Mutating a nanobody against a fungal TUDOR domain

The starting design was a nanobody modelled against the Hypervirulence associated protein TUDOR domain-containing protein from leotiomyceta, with all three CDR loops on the target. All structures and binding outcomes here were computed, and none was measured. Numbering is sequential along each chain rather than by an antibody scheme.

Target sequence: MPQYKEGQNVRYKPVGGPDSNTPESTGCIMSVLTEPGTQAGRNVDASESRPRYEIENQNTGKTTTIYEENILGTV

Starting nanobody: QVQLVESGGGLVQAGGSLRLSCAASGSISSIFQMGWYRQAPGKERELVAAINIRSGRTYYADSVKGRFTISRDNAKNTVYLQMNSLKPEDTAVYYCAALDGRSTEYYWGQGTQVTVSS

In silico complex, binder last:
Amino acid sequence: MPQYKEGQNVRYKPVGGPDSNTPESTGCIMSVLTEPGTQAGRNVDASESRPRYEIENQNTGKTTTIYEENILGTV
Amino acid sequence: QVQLVESGGGLVQAGGSLRLSCAASGSISSIFQMGWYRQAPGKERELVAAINIRSGRTYYADSVKGRFTISRDNAKNTVYLQMNSLKPEDTAVYYCAALDGRSTEYYWGQGTQVTVSS
């Protein structure tokens, strides 16, 4: 089940796992998928147990898609 | 620093409409998102609607979709919440919020009471 909703602002890692050295980013959740679909111009897999999030970076405006484990918490 | 000044709350009958306004001033060039939250007695503050300043993209709580519309007047640095088809369940203090994209700090208005009577 998704822990986050559209419009929430979150800290996240856009690449690598949650424990990677990738710097944190912050941004706004644009969409949530609980089944396969399209996010950030890509076909992605998703399920209720592994939801996927489309996020707009608050500094750059770039859109990415990540799994919930890459979201570190709400702002 | 960012100052938010809200207006437009009040008492209205169910089925009625209200328009809330929030004027932003101060160091606003790095604001990423503005929006409205509400808090009813005994409940947590919840997001009602938000607009991302750069993209113009809007977001709504499920409970208000189709009834409320958030909009922004770029010339006045003002966001509005048009609330139509109001229900007693919409009764709450409504807070304007702004999220600074550089500091990741929230700024809050003073709150405006909206009361919807049957």

In CDR2, Asn52 and Ser55 hydrogen bonded to target Glu56, Arg54 reached the backbone of a target loop, and Arg57 and Tyr59 lay against target Met30. In CDR1, Phe32 covered target Cys28, Glu56 and Gln58. Gln33, together with Leu99 and Tyr106 of CDR3, gathered around target Asn9.

In round 1, S55I greatly underperformed the starting design in silico. The binder's Ser55 had hydrogen bonded to target Glu56, and the variant could not be placed reliably. Isoleucine has no hydroxyl and probably crowded the carboxylate while depriving it of a partner.

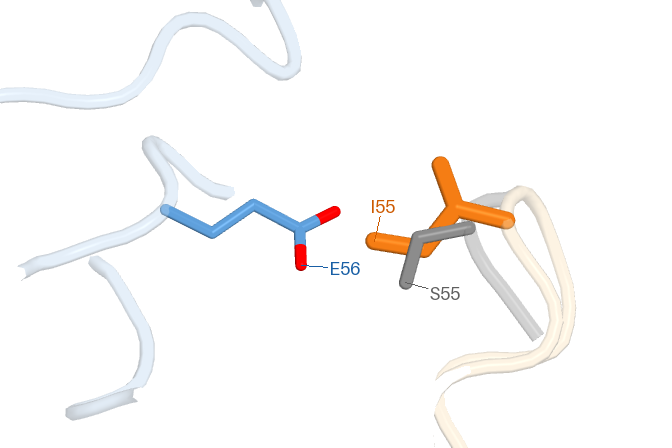
S55I is overlaid on the earlier pose beside target Glu56, with the old side chain gray, the new one orange and target residues blue. Only one of the repeated predictions is pictured each time, with dashes for its possible hydrogen bonds; a bond that most other predictions lack is treated as absent in the text.

Round 2 tested L99I, which was expected to be a weaker binder. Leu99 in CDR3 had rested on target Asn9, whereas the variant had no dependable pose. Since the two side chains are isomers, shape was the likely cause, as isoleucine branches closer to the backbone.

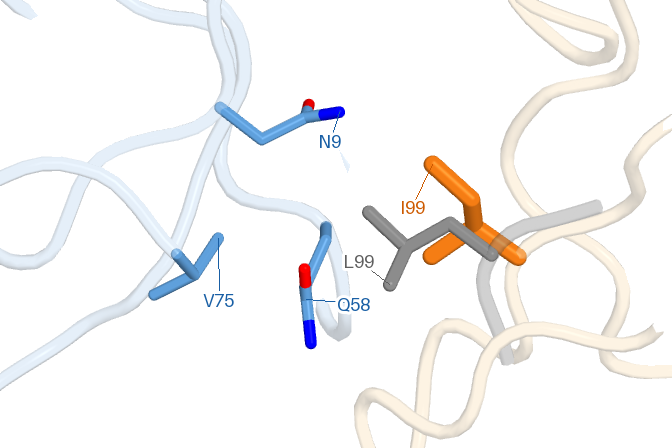
L99I is shown with target Asn9, Gln58 and Val75.

Q33W+L99F+T104L, in round 3, underperformed by a wide margin in silico. The binder's Gln33 and Thr104 had hydrogen bonded to target Asn9 and Gln58, respectively, and both gave way to larger hydrophobic residues. With no reliable pose and several changes at once, no single mutation could be blamed.

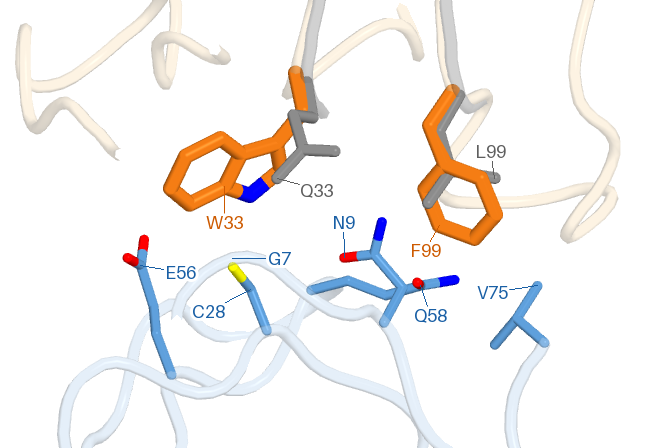
Q33W and L99F are overlaid on the earlier pose near target Asn9, Cys28 and Gln58.

Round 4 introduced Y59I, which was expected to be a much stronger binder and became the best design so far. The CDR2 tyrosine had spanned target Glu6, Gly7, Cys28 and Met30, and isoleucine kept all but Cys28. Nearby, the binder's Arg57 exchanged a hydrogen bond to the target Met30 backbone for a salt bridge with target Glu54. The smaller side chain may have let CDR2 settle more favorably while still offering methionine a nonpolar neighbor.

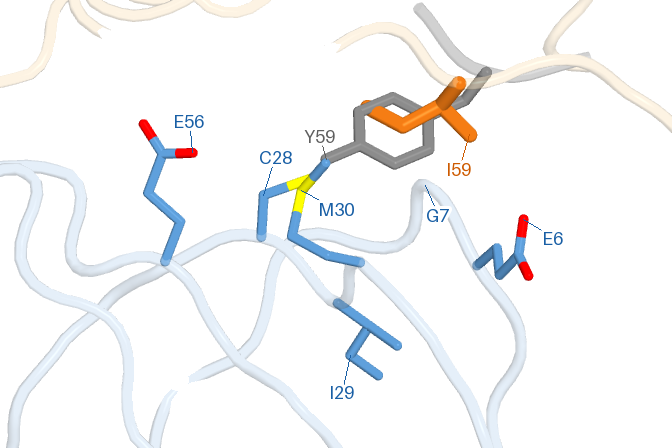
Y59I is shown with target Glu6, Gly7, Cys28 and Met30.

In round 5, M34N+N52V+R54F outperformed the Y59I design in silico and was carried forward. The binder's Val52 gave up asparagine's hydrogen bond to target Glu56 but nestled against Cys28, Met30 and Glu56, a plausible fit for a small hydrophobe beside sulfur-containing side chains. Its Phe54 lay along target Asn59, Thr60 and Gly61, where arginine had made backbone hydrogen bonds. Binder position 34 had no lasting target contact before or after. Packing had replaced polar bonds, although the gain belonged to the set as a whole.

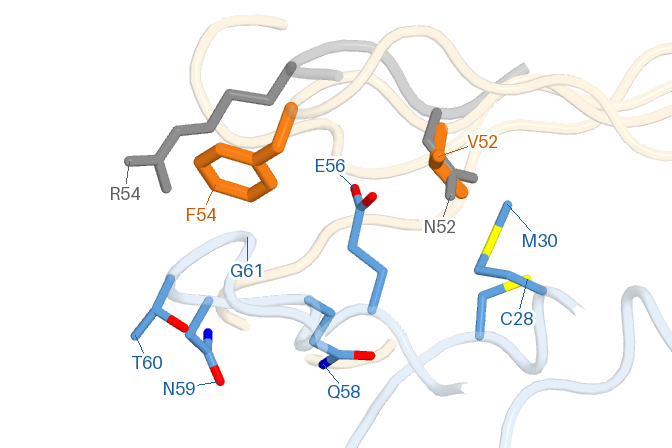
R54F and N52V are shown with target Cys28, Met30, Glu56 and Asn59 to Gly61.

I28T+F32R+L99F followed in round 6 and was expected to be a stronger binder, making it the best design so far. In CDR1, Arg32 traded phenylalanine's broad packing for contact with target Gln58, including a backbone hydrogen bond, while Thr28, like the isoleucine before it, made no steady contact. In CDR3, Phe99 reached beyond target Asn9 to Thr26, Gln58 and Val75. The binder's Gln33 gained hydrogen bonds to target Gln58 and the Gly7 backbone and packed against Cys28, though its Gly101 and Thr104 lost their hydrogen bonds. Together, the mutations appeared to favor a closer fit around Gln33.

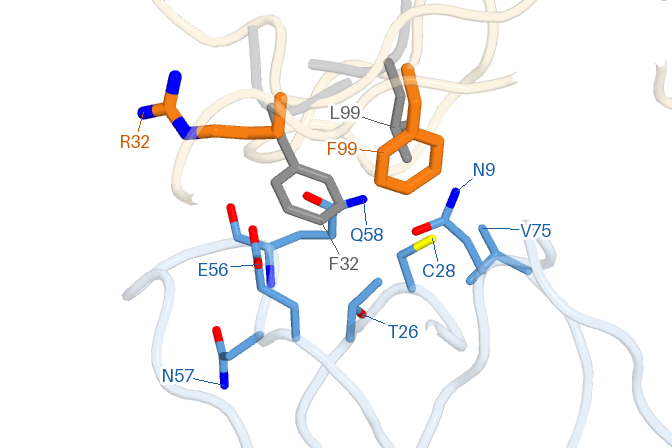
F32R and L99F are shown with target Asn9, Thr26, Gln58 and Val75.

Round 7 combined R32F+I59Y+T104L and fell far short of the best design so far in silico. It removed the bond from binder Arg32 to target Gln58, restored tyrosine beside target Met30 and enlarged the residue resting on target Thr26. No credible pose emerged. The result agreed with round 4 without isolating the tyrosine.

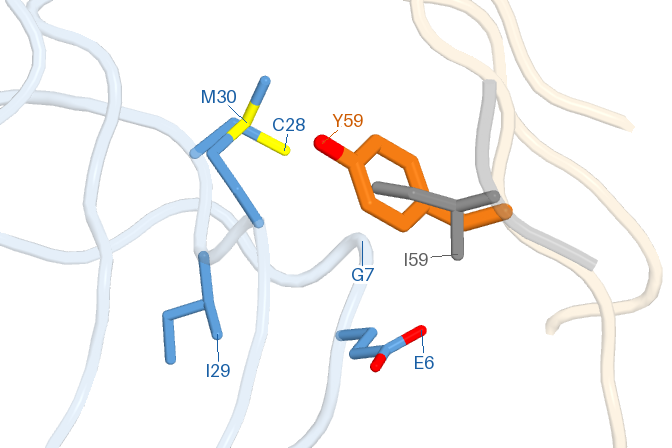
I59Y is shown with target Glu6, Gly7, Cys28 and Met30.

For Q33Y+V52I+R57S, in round 8, the prediction was a much weaker binder. The binder's Tyr33 retained target Gly7 and Cys28 but lacked glutamine's hydrogen bonds to Asn9 and Gln58. Its Ile52 touched the same residues as valine, while Ser57 bonded to target Glu56 in place of arginine's Glu54 salt bridge and Met30 packing. The lost polar contacts at either site could have contributed.

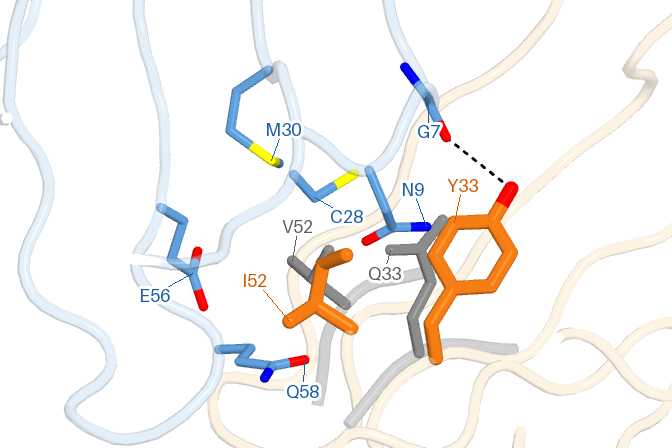
Q33Y and V52I are shown with target Asn9, Cys28, Met30 and Gln58.

Round 9 tried F54R+R57M+Y106N, which also underperformed heavily in silico. It removed the binder's ring from the target Asn59 to Gly61 stretch, the charge that paired with target Glu54, and the tyrosine that bonded to target Asn9. The variant could not be positioned with confidence, so these effects remained unseparated.

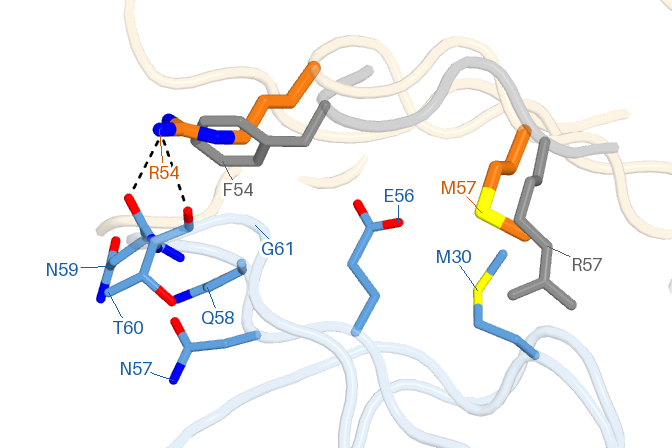
F54R and R57M are shown with target Met30, Glu56 and Asn59 to Gly61.

V52R alone, in round 10, was expected to be a far weaker binder. The arginine kept valine's packing partners and added a salt bridge to target Glu56 and a hydrogen bond to target Asn9. However, the binder's Arg32 lost target Gln58, and its Gln33 lost Cys28. A long, charged residue at this central position probably displaced CDR1, costing more than its new bonds returned.

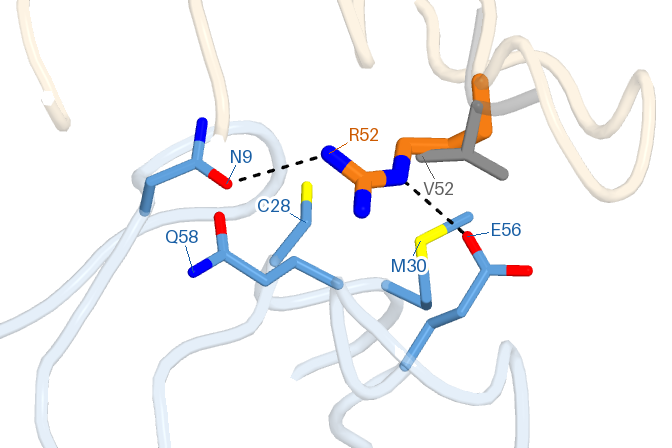
V52R is shown with target Asn9, Cys28, Met30 and Glu56.

In round 11, V52R+T104R+Y106W underperformed the best design so far in silico. Binder Arg52 made the same contacts as in round 10, and Gln33 again lost target Cys28, this time along with Gln58. In CDR3, Arg104 formed a salt bridge with target Glu24 and a hydrogen bond to Thr26, while Trp106 bonded to the target Val75 backbone instead of Asn9. The deficit was smaller than with V52R alone, suggesting partial compensation by the CDR3 pair.

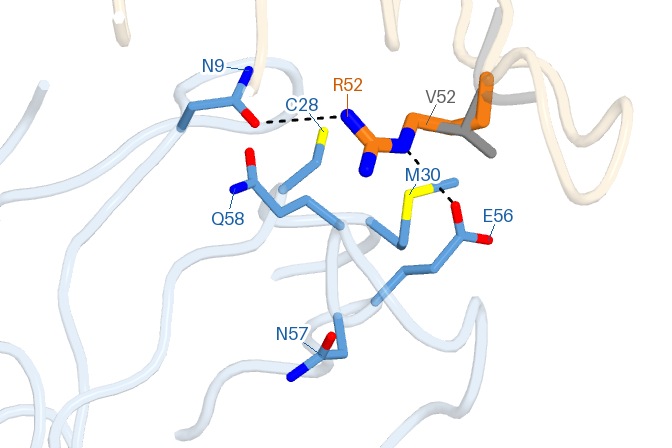
V52R is shown with target Cys28, Met30, Glu56 and Gln58.

R32P+F54Q+R57K, the round 12 variant, was expected to be a much weaker binder. Its Pro32 touched target Gln58 but could not donate a hydrogen bond, and its Gln54 replaced the ring's packing with a bond to the target Gly61 backbone. Binder Lys57 stayed on target Met30 yet missed Glu54, so keeping the charge did not keep the salt bridge. The binder's Gln33 and Val52 also slipped off target Cys28, pointing to a general loosening.

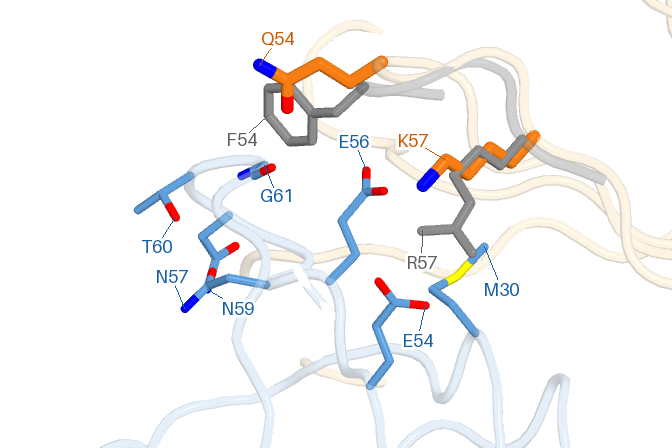
F54Q and R57K are shown with target Met30, Glu54 and Asn59 to Gly61.

Round 13 made the single mutation F99N, which underperformed sharply in silico. A hydrogen bond to target Gln58 replaced the ring's packing across Asn9, Thr26, Gln58 and Val75. The binder's Gln33 also lost the contacts it had gained in round 6. The ring therefore seemed both to cover this surface and to support its neighbor.

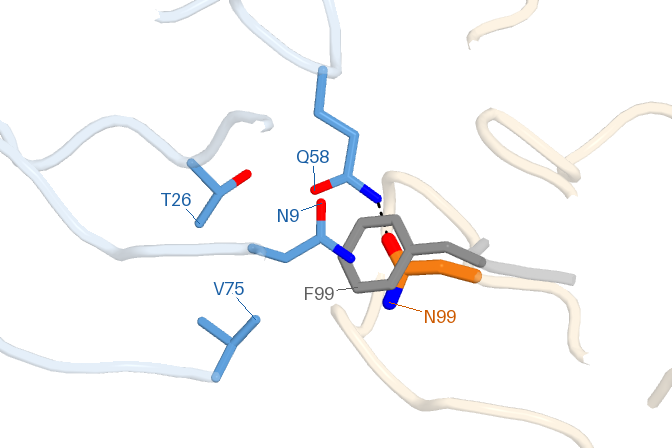
F99N is shown with target Asn9, Thr26, Gln58 and Val75.

With F54S, round 14 produced what was expected to be a weaker binder. Serine hydrogen bonded to target Glu56 but left Asn59, Thr60 and Gly61 uncovered, and the binder's Val52 and Ser55 each lost a contact with Glu56. The new bond apparently did not make up for the lost packing.

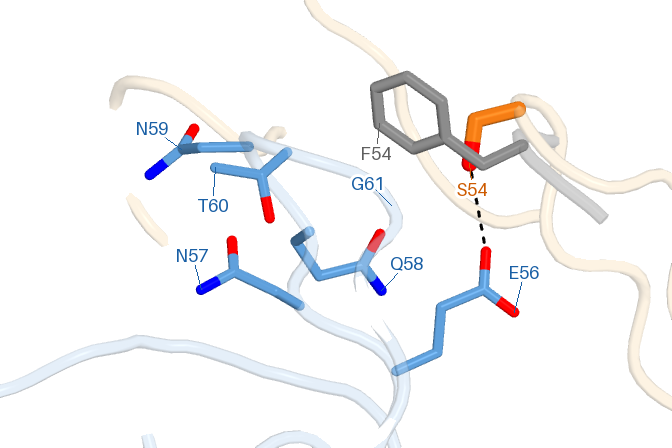
F54S is shown with target Glu56 and Asn59 to Gly61.

F54L, in round 15, performed about the same in silico as the best design so far, which was retained. Leucine still lay against target Asn59 and Gly61, though not Thr60. Taken with round 14, this suggested that binder position 54 needed nonpolar bulk more than an aromatic ring.

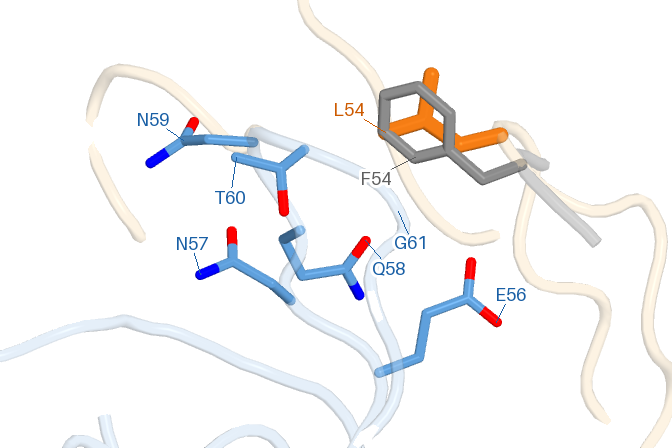
F54L is shown with target Asn59, Thr60 and Gly61.

In round 16, V52I was expected to be a weaker binder. Isoleucine kept target Cys28 and Met30 but lost Glu56, and the binder's Gln33 came away from Cys28. As with arginine, extra size at this CDR2 position seemed to disturb the adjacent CDR1.

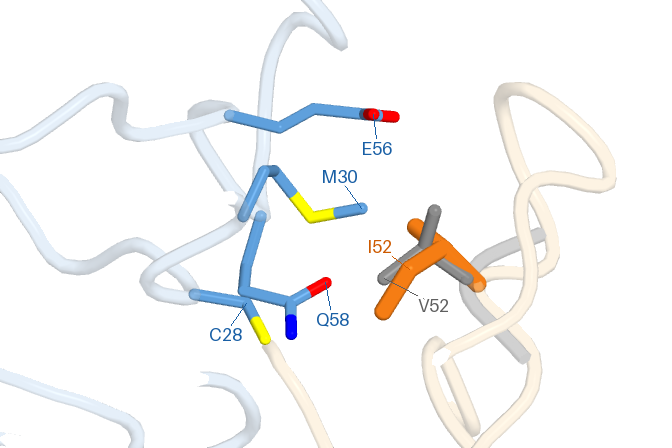
V52I is shown with target Cys28, Met30 and Glu56.

Round 17 examined R32K+R57S+I59A, which underperformed substantially in silico. The binder's Lys32 touched target Gln58 without the backbone bond, and its Ser57 again swapped the Glu54 salt bridge for a bond to Glu56. Binder positions 52, 57 and 59 all lost target Met30, with Ala59 keeping only Glu6. Framework Tyr60 and Lys65 gained polar contacts with target Glu6, but these apparently could not offset the losses.

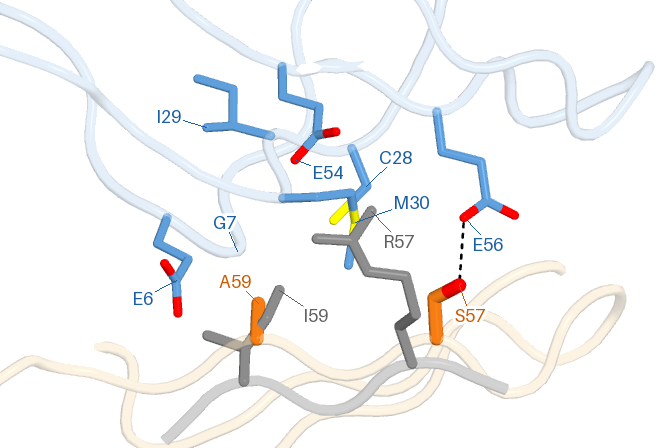
I59A and R57S are shown with target Glu6, Met30, Glu54 and Glu56.

R32N, tested in round 18, was expected to be a far weaker binder. Asparagine hydrogen bonded to target Gln58 but lacked arginine's backbone bond and packing, and the binder's Gln33 lost both Cys28 and Gln58. Arginine's reach probably mattered, since a short polar residue did not replace it.

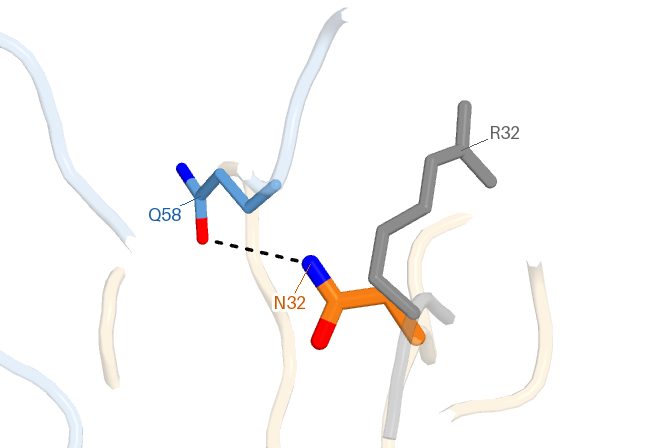
R32N is shown with target Gln58.

In round 19, F99Y+G101P+Y106F underperformed in silico. The binder's Tyr99 kept only target Asn9, and its Phe106, lacking a hydroxyl, lost the hydrogen bond to that residue and merely grazed it. Its Pro101 packed against target Gln58, but Arg32 lost its backbone bond there. Either the added hydroxyl or the rigid proline may have shifted CDR3.

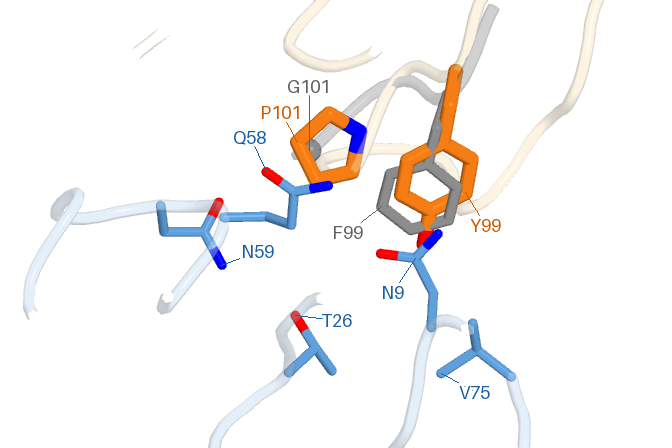
F99Y and G101P are shown with target Asn9, Thr26, Gln58 and Val75.

The best design overall came from round 6 and carried I28T+F32R+M34N+N52V+R54F+Y59I+L99F. It had a confidently modelled interface and was expected to be a much stronger binder than the starting design.

Final nanobody: QVQLVESGGGLVQAGGSLRLSCAASGSTSSIRQNGWYRQAPGKERELVAAIVIFSGRTIYADSVKGRFTISRDNAKNTVYLQMNSLKPEDTAVYYCAAFDGRSTEYYWGQGTQVTVSS

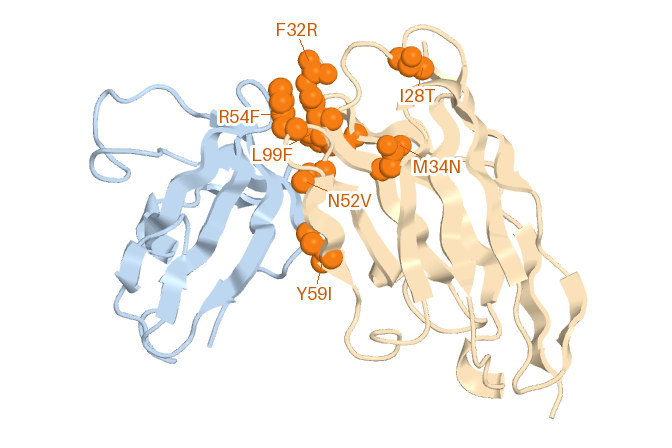
The final complex is shown with the target pale blue, the binder pale orange and side chains that differ from the start as orange spheres.

On this target, the predictions favored hydrophobic side chains of well-matched size. These were valine at binder position 52 against target Cys28 and Met30, isoleucine at 59 beside target Met30, phenylalanine or leucine at 54 along target Asn59 to Gly61, and phenylalanine at 99 across target Asn9, Thr26, Gln58 and Val75. Among polar residues, they favored binder Ser55 for target Glu56 and binder Arg32 for the target Gln58 backbone. Keeping binder Gln33 and Tyr106 on target Asn9, and binder Arg57 on target Glu54, also appeared useful, although these were only changed in combinations.

The predictions disfavored enlarging binder position 52, placing isoleucine at 55 or tyrosine at 59, and putting short polar residues at 32, 54 or 99. A new hydrogen bond or salt bridge tended not to pay when it cost packing or pulled the binder's Gln33 away from target Cys28.